Designing an antibody Fv against a bacterial DsrE family protein

How does an antibody grip a surface where charged side chains lie beside aromatic rings and exposed backbone? Charges need partners to replace the water they give up, while rings need close, shape-matched cover. That is the problem posed by this site on a bacterial DsrE family protein. All structures and outcomes here are computed predictions, untested by experiment.

The target sequence is: MNKLVILWTDRDKVSAENMIFMYGLNSKLKGWWDEVTLIIWGASTELTANDETIQKSVKKMIDNGVHIKACKACAENLNAVEKLESIGVEVFYIGQTLTEYLKDKDVTVLTF

The starting heavy chain (HC) and light chain (LC) variable domains are: VH: DVQLQESGPSLVKPSQTLSLTCSVTGDTSTSVYWSWIRKFPGNRLEYMGYVFITGNTYYNPSLKSRISITRDTSKNQYYLDLNSVTTEDTATYYCANNHLKYWGQGTLVTVSA VL: DIVLTQSPATLSVTPGNSVSLSCRASQSVRNALHWYQQKSHESPRLLIKAANQLLSGIPSRFSGSGSGTDFTLSINSVETEDFGMYFCQQDWDLPPTFGGGTKLEIK

A model of the two together, with the target as the first chain:
Amino acid sequence: MNKLVILWTDRDKVSAENMIFMYGLNSKLKGWWDEVTLIIWGASTELTANDETIQKSVKKMIDNGVHIKACKACAENLNAVEKLESIGVEVFYIGQTLTEYLKDKDVTVLTF
Amino acid sequence: DVQLQESGPSLVKPSQTLSLTCSVTGDTSTSVYWSWIRKFPGNRLEYMGYVFITGNTYYNPSLKSRISITRDTSKNQYYLDLNSVTTEDTATYYCANNHLKYWGQGTLVTVSA
Amino acid sequence: DIVLTQSPATLSVTPGNSVSLSCRASQSVRNALHWYQQKSHESPRLLIKAANQLLSGIPSRFSGSGSGTDFTLSINSVETEDFGMYFCQQDWDLPPTFGGGTKLEIK
């Protein structure tokens, strides 16, 4: 089972929309990966919480089967837990989960 | 303002599958995942797992080969299946919304021959 | 799994007096420690999230403190409605885990 995890930390909206979201969504839709997960951690948390265009793109990815998760510690610091959950993002303390992905030979992790 | 109610059989025989339903009513606009927790005799609580509204799941490793949590979002119902039960699975079973903020009343399930 | 140890197991108090309940984690959970109250035949009720954040609708006589491994739930001037079981819970590591509980009972 081939799984892609995209660790998205940067706040650059152009890179998010034109690479991260584009590849994440299309690679899932084309069946290139069995699972695609996007992890929102760091500055990307603030971008997602505050930008409606990004929120619409994230929701579109969720609606098309991309799993989207966010670091709860970051979201708490920004008072954004409820906002992220309202668009369908799974929010929890994700360090253990990321570590498991990084050690799993069936998971490919890309970092932005 | 979210209400949760567990339902299902109160008695299950060993080796069978325990199947429970969590029915959710009220304002669910901020609820995005649903957890199952059980309380054993003697007040020990164990987190069993969750299902996210998109279908993604987490299962406690102690249960991962026996547990399945699913959902029907059109009915606001969330389901627990626990396979191959033994008397050690006798407990009160609860469902809860995200971050375990609101809990159901719980349903006692007894596993005995 | 992170083990949460609650003490004392039972705490007897006369209404009007103040009490403190302890929760100790086997390793750091930072501030991801939450407190619940459960009365007989009722569902658990979340009182405090993230160590010290009192939930809306919970009386101000409840407070929480601590970080890392040592946490305290305090009840100033206990009222008769406060008697019951109290659990701590962590969600820093998966699986989330619960303490064994402290029973608060009338002296």

Numbering is sequential along each chain, and residues without an HC or LC label belong to the target. At the start, HC Tyr50 and HC Asn56 hydrogen-bond to Glu90, with HC Phe52 alongside, while HC Val32, HC Asn98 and HC His99 gather around Glu85. LC Asp91 pairs with Lys72 and joins LC Ala32 and LC Trp92 against Tyr93. Each variant is made from, and compared with, the best design so far, called the working design.

What does HC p.His99Glu, in CDR-H3, do?

Result: Predicted binding is weaker. The histidine hydrogen-bonds to both Lys72 and Glu85. Glutamate might suit the lysine but would plausibly repel Glu85, although the variant cannot be placed reliably enough to tell.

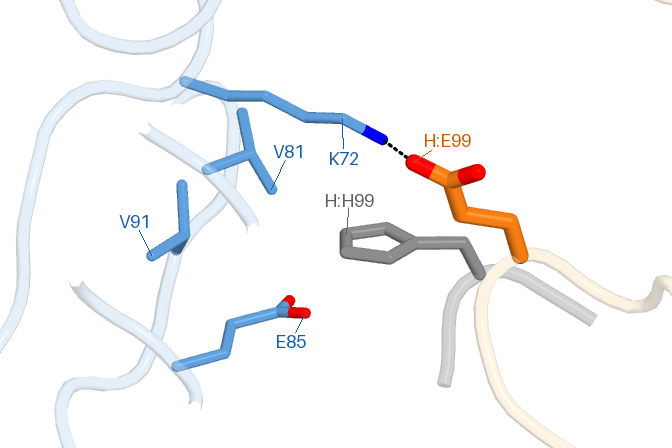
HC p.His99Glu near Lys72 and Glu85, with the old side chain in gray, the new one in orange and target residues in blue. Throughout, dashed lines are the polar contacts of just the one model drawn; only those that persist from model to model count as bonds in the text.

How does LC p.Asp91Met, in CDR-L3, fare?

Result: It is predicted to be very harmful. The aspartate forms a salt bridge with Lys72 and rests against Tyr93. No dependable structure emerges for the variant, but uncharged methionine cannot keep that bridge, which is the likely cost.

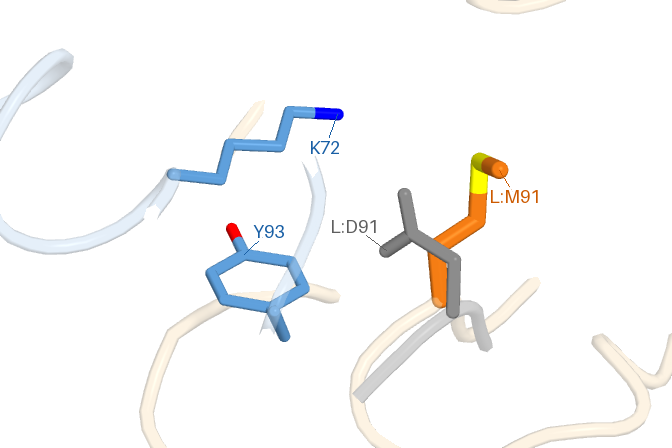
LC p.Asp91Met with target Lys72 and Tyr93.

What happens when HC p.Thr54Met, in CDR-H2, accompanies LC p.Trp92Phe, in CDR-L3?

Result: Predicted binding is much weaker. The threonine only grazes Ile62, whereas the tryptophan lies against Tyr93. A longer side chain could crowd the first site and a smaller ring could cover less of the second, but the new arrangement is uncertain and neither substitution can be singled out.

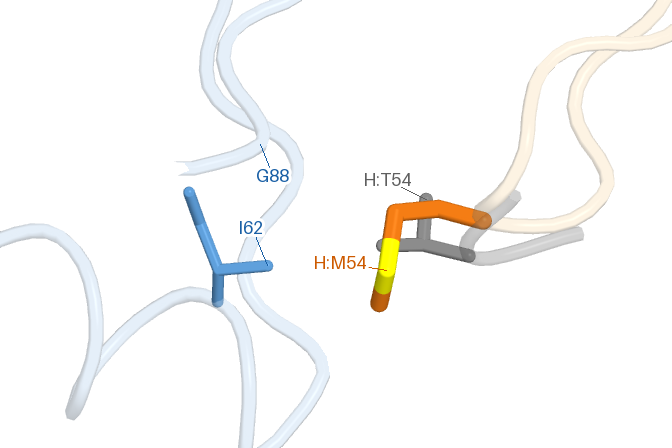
HC p.Thr54Met with target Ile62 and Gly88.

What of HC p.His99Asn together with LC p.Leu94Phe, in CDR-L3?

Result: Predicted binding is greatly reduced. Asparagine may be too short to span Lys72 and Glu85 as histidine does, and phenylalanine adds bulk where the leucine's backbone hydrogen-bonds to Gln96. Without a trustworthy model of this complex, both explanations remain conjecture.

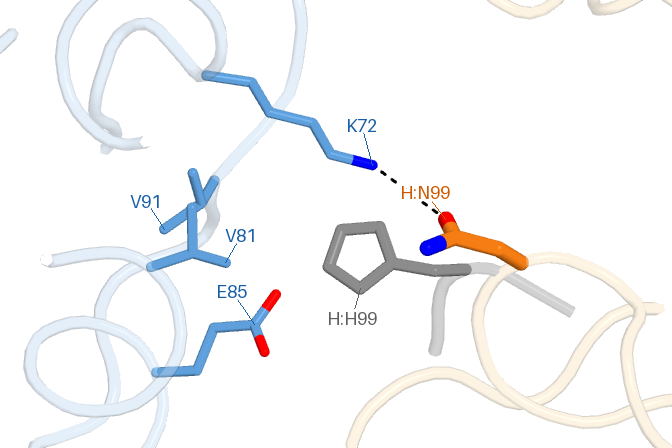
HC p.His99Asn with target Lys72, Val81, Glu85 and Val91.

How does CDR-H2 respond to HC p.Tyr50Thr plus HC p.Phe52Leu?

Result: The pair is predicted to be very harmful. The tyrosine touches and hydrogen-bonds to Glu90, and the phenylalanine lies across Gly88, Val89 and Glu90. The variant's placement is unresolved, but removing both rings probably takes away a broad surface fitted to this stretch.

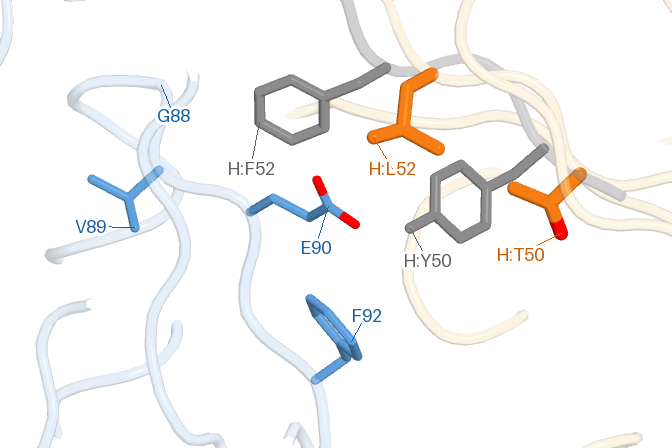
HC p.Tyr50Thr and HC p.Phe52Leu with target Gly88, Val89, Glu90 and Phe92.

What follows from LC p.Leu94Arg?

Result: Predicted binding is much stronger, and this becomes the working design. Arginine keeps the backbone hydrogen bond to Gln96 and adds contact with Phe92, plausibly because its long chain and flat, cationic end suit an aromatic ring. Elsewhere, HC Tyr33 settles against Glu85 and Glu90 and hydrogen-bonds to the Val91 backbone, while Glu85 loses its bond to HC Asn98 and its packing with HC His99. The benefit may therefore extend beyond the substituted position.

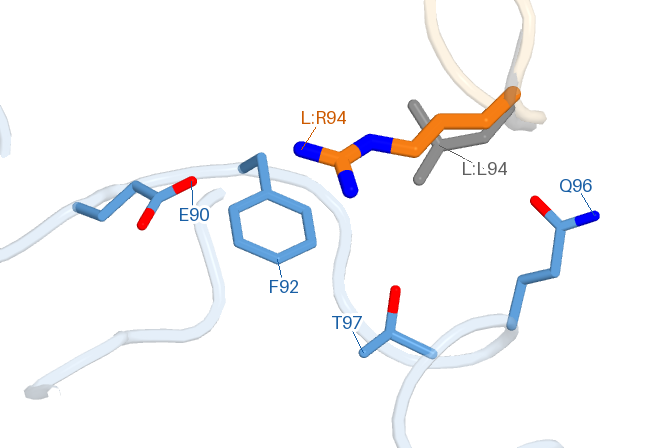
LC p.Leu94Arg with target Glu90, Phe92, Gln96 and Thr97.

Where do LC p.Trp92Gln and LC p.Arg94Thr lead?

Result: Predicted binding is much weaker. Glutamine scarcely reaches Tyr93, which the tryptophan covers. Threonine contacts Phe92 and Tyr93 and hydrogen-bonds to Gln96, and HC Tyr50 and HC Tyr58 also meet Phe92, but HC Tyr33 loses its recent gains. New contacts evidently need not repay those surrendered.

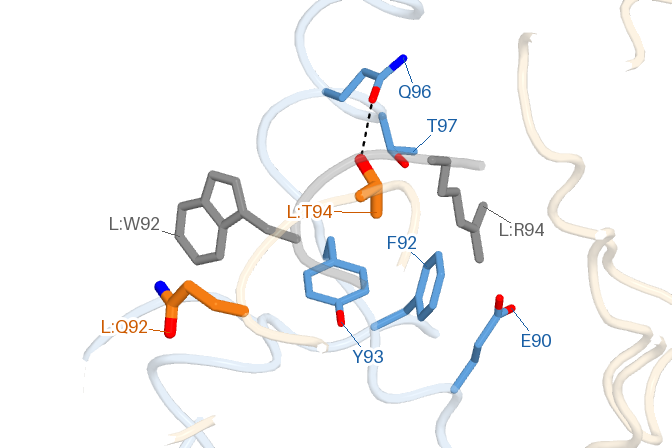
LC p.Trp92Gln and LC p.Arg94Thr with target Phe92, Tyr93 and Gln96.

What is the effect of LC p.Asp93Asn, in the same loop?

Result: Predicted binding is improved, and the substitution joins the working design. Both residues only brush Gln96, so the contacts do not explain the gain. Shedding a negative charge near a site containing glutamates is one possible reason.

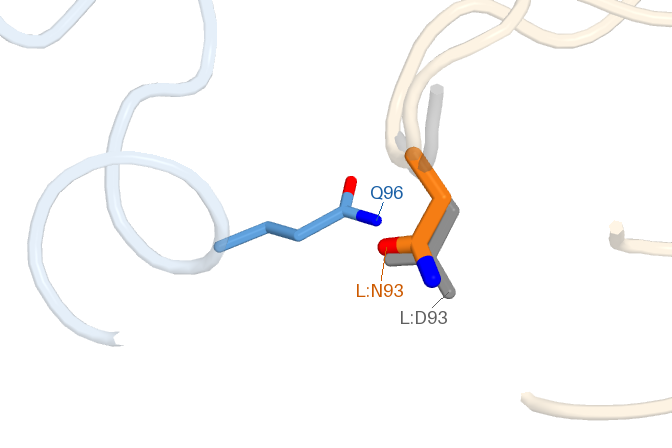
LC p.Asp93Asn with target Gln96.

How about LC p.Arg30Glu, in CDR-L1, with LC p.Arg94Leu?

Result: Together they are predicted to be very harmful. The first gives up a marginal contact with Ala73 and reverses a charge. The second keeps the backbone bond to Gln96 but loses Phe92. Since it undoes an earlier large gain, the return to leucine probably accounts for at least part of the decline.

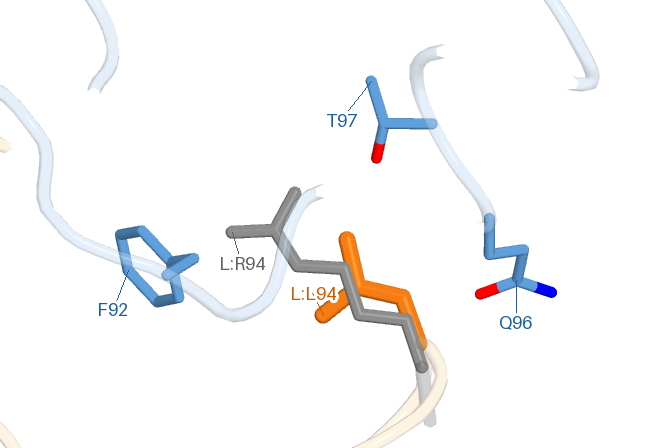
LC p.Arg94Leu with target Phe92, Gln96 and Thr97.

What comes of HC p.Val32Gly, in CDR-H1, combined with LC p.Trp92Phe?

Result: Predicted binding is reduced. Glycine has no side chain to replace the valine against Glu85. Phenylalanine still meets Tyr93, but LC Asp91 no longer does, and LC Arg94 loses its backbone bond to Gln96. Either substitution could be loosening the fit.

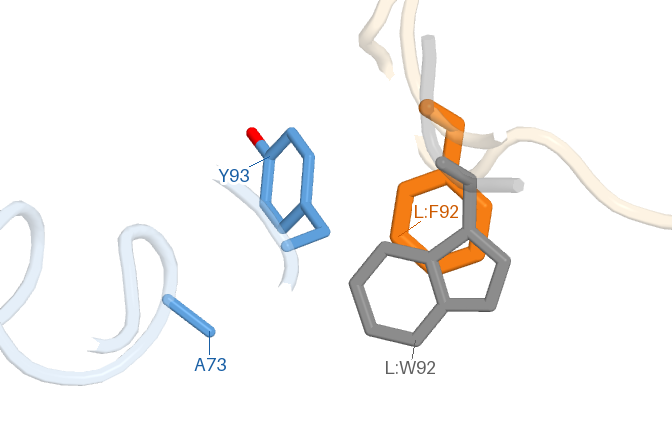
LC p.Trp92Phe with target Ala73 and Tyr93.

What does HC p.Asn56Ser do in CDR-H2?

Result: Predicted binding is essentially unchanged, and the working design keeps asparagine. That residue hydrogen-bonds to His67 and Glu90 and leans on His67, whereas serine retains only the Glu90 bond. The His67 contacts thus appear dispensable.

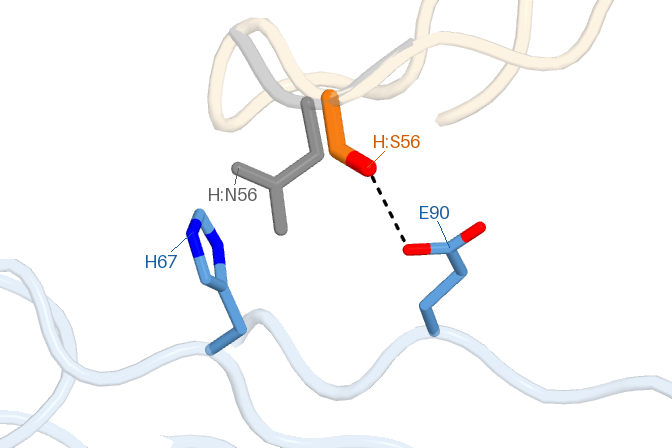
HC p.Asn56Ser with target His67 and Glu90.

And HC p.Asn56Tyr, at the same position?

Result: Predicted binding is weaker. Tyrosine keeps the His67 contacts and hydrogen-bonds to the Gly65 backbone, but drops the bond to Glu90. Although LC Arg94 gains a salt bridge with that glutamate, the comparison with serine suggests that a small donor aimed at Glu90 serves better here.

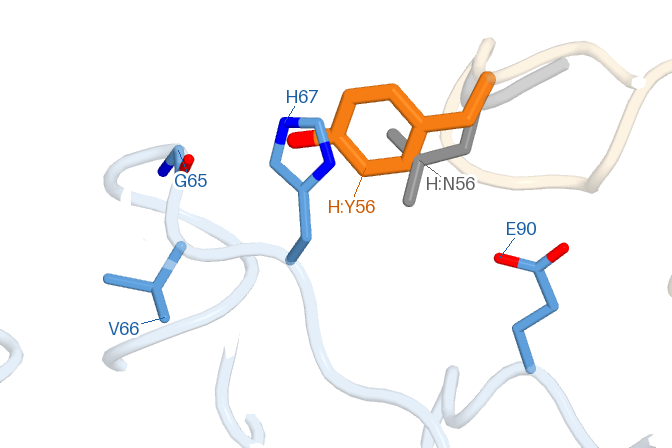
HC p.Asn56Tyr with target Gly65, Val66, His67 and Glu90.

How does the design take to LC p.Arg94Val?

Result: Predicted binding is greatly reduced. The backbone bond to Gln96, which needs no particular side chain, survives, but the Phe92 contact goes. A short, branched hydrophobic group apparently cannot stand in for arginine.

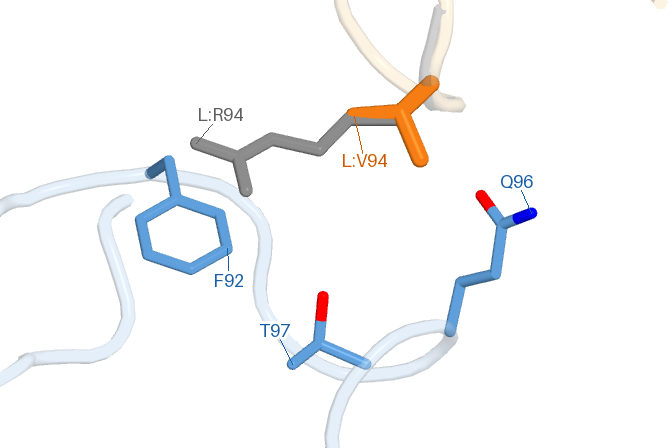
LC p.Arg94Val with target Phe92, Gln96 and Thr97.

What if the replacement is small and polar, as in LC p.Arg94Ser?

Result: Predicted binding is again much weaker. Serine likewise holds Gln96 through the backbone and loses Phe92. Similar outcomes for polar and nonpolar residues point to something both lack, probably arginine's length, its charge or both.

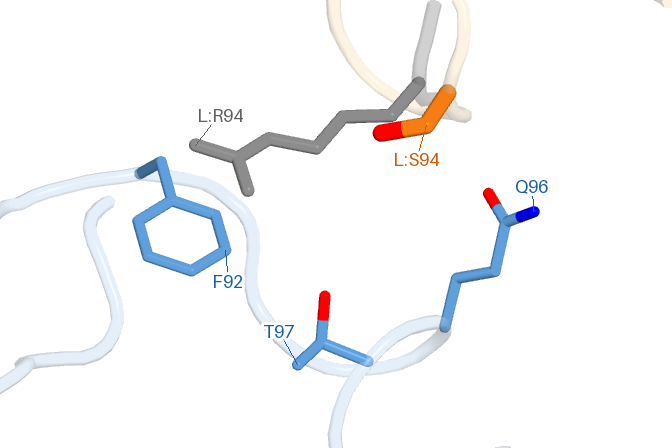
LC p.Arg94Ser with target Phe92, Gln96 and Thr97.

What do HC p.Phe52Met and LC p.Asp91Val do together?

Result: The combination is predicted to be very harmful. Methionine touches Glu90 but leaves Gly88 and Val89, while valine forfeits the Lys72 salt bridge and hardly meets Tyr93. HC Asn56 also loses its bond to Glu90. New contacts from LC Asn93 to Gln96 and from LC Arg94 to Glu90 seem insufficient compensation, and the blame cannot be divided.

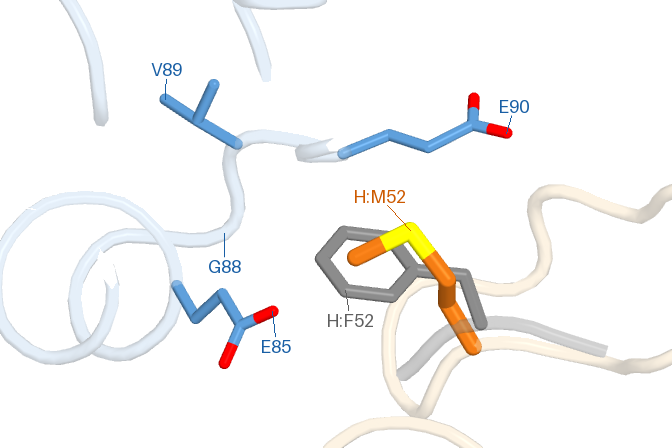
HC p.Phe52Met with target Glu85, Gly88, Val89 and Glu90.

What happens when HC p.Tyr50Lys puts a positive charge beside Glu90?

Result: Predicted binding is much weaker. A salt bridge to Glu90 replaces the tyrosine's hydrogen bond and ring contact. However, HC Tyr33 loses its bonds to Glu85 and the Val91 backbone, and HC Phe52 leaves Gly88. LC Arg94 also pairs with Glu90 but comes close to the like-charged Lys69. The tyrosine ring may support its neighbors in a way that a flexible lysine cannot.

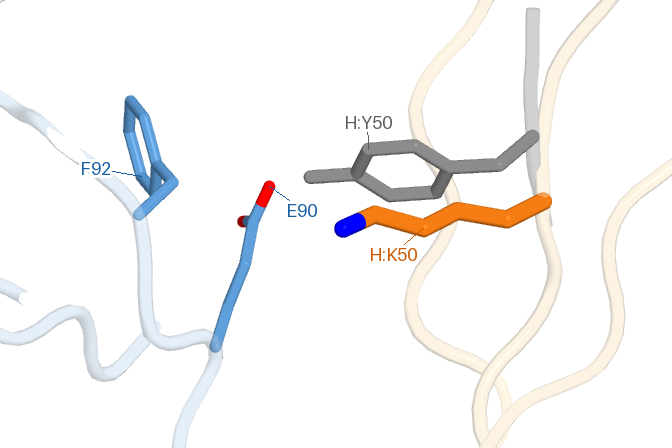
HC p.Tyr50Lys with target Glu90 and Phe92.

How do HC p.Asn56Gln and LC p.Arg94Phe fare as a pair?

Result: Predicted binding is greatly reduced. Glutamine loses the bonds to His67 and Glu90, merely skimming His67 and Lys69, and phenylalanine keeps the Gln96 backbone bond without engaging Phe92. The antibody shifts, finding contacts with Ser86, Gly88 and Lys69 while HC Tyr33 releases Glu85 and Val91. So broad a change cannot be assigned to either substitution alone.

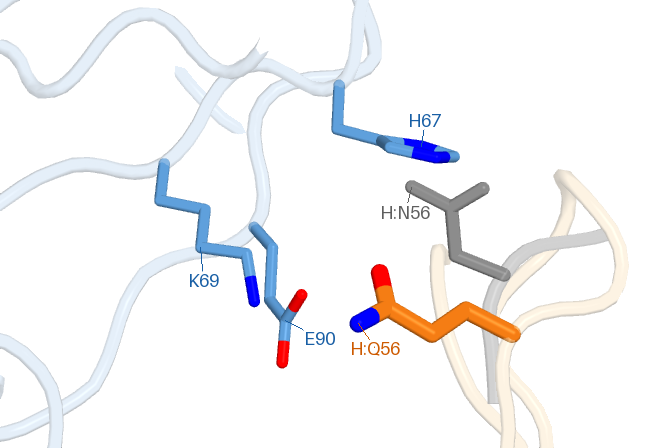
HC p.Asn56Gln with target His67, Lys69 and Glu90.

What comes of pairing HC p.Asn56Ser with LC p.Asp91Glu?

Result: The pair is predicted to be helpful, and both enter the working design. Serine keeps the Glu90 bond and lets go of His67, glutamate preserves the Lys72 salt bridge and Tyr93 contact, and HC Tyr33 loses its hydrogen bond to Glu85. Because the serine alone is predicted to be harmless, the gain likely comes from the glutamate or from the combination. Its extra methylene may ease the reach to Lys72, though the contacts do not establish this.

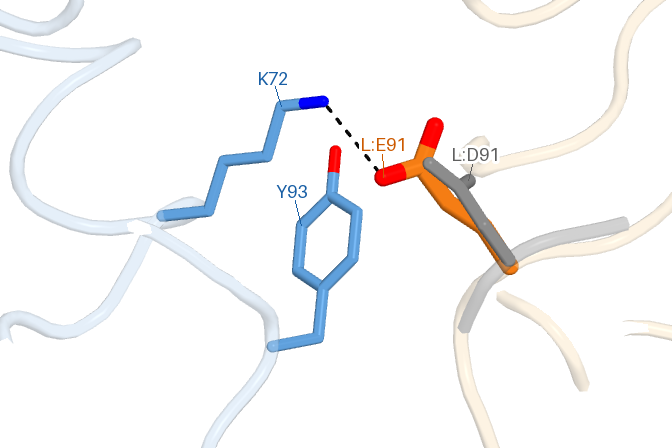
LC p.Asp91Glu with target Lys72 and Tyr93.

The best design overall carries HC p.Asn56Ser, LC p.Asp91Glu, LC p.Asp93Asn and LC p.Leu94Arg. Its predicted binding is much stronger than that of the starting antibody, and its interface is modelled with confidence.

Its sequence is: VH: DVQLQESGPSLVKPSQTLSLTCSVTGDTSTSVYWSWIRKFPGNRLEYMGYVFITGSTYYNPSLKSRISITRDTSKNQYYLDLNSVTTEDTATYYCANNHLKYWGQGTLVTVSA VL: DIVLTQSPATLSVTPGNSVSLSCRASQSVRNALHWYQQKSHESPRLLIKAANQLLSGIPSRFSGSGSGTDFTLSINSVETEDFGMYFCQQEWNRPPTFGGGTKLEIK

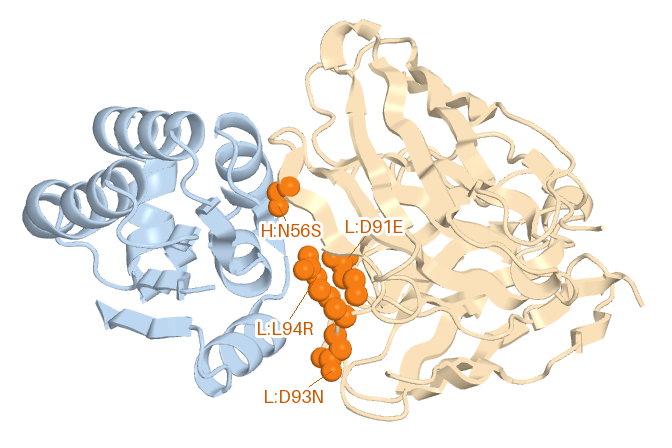
The whole final complex, with the target in pale blue, the binder in pale orange and side chains that differ from the start as orange spheres.

What, then, does this target want from a binder? On the light chain, the predictions favor arginine at LC 94 against Phe92, the clearest gain from a single substitution, and an acid at LC 91 facing Lys72, with glutamate preferred when HC 56 is serine. They favor asparagine over aspartate at LC 93. Tryptophan at LC 92 seems worth keeping against Tyr93, although it is only ever replaced alongside another residue.

On the heavy chain, they favor tyrosine at HC 50 and a small hydrogen-bond donor, serine or asparagine, at HC 56, both serving Glu90, with histidine at HC 99 bridging Lys72 and Glu85. HC Val32, HC Tyr33 and HC Phe52 cover the surface from Glu85 to Val91, though their individual contributions are not isolated.

The predictions argue against removing the partner of Lys72, placing an acid at HC 99, enlarging HC 56 or trading LC Arg94 for a neutral residue. They also discourage giving up a well-seated ring for a salt bridge, since a new contact appears to pay only when the fit around it holds.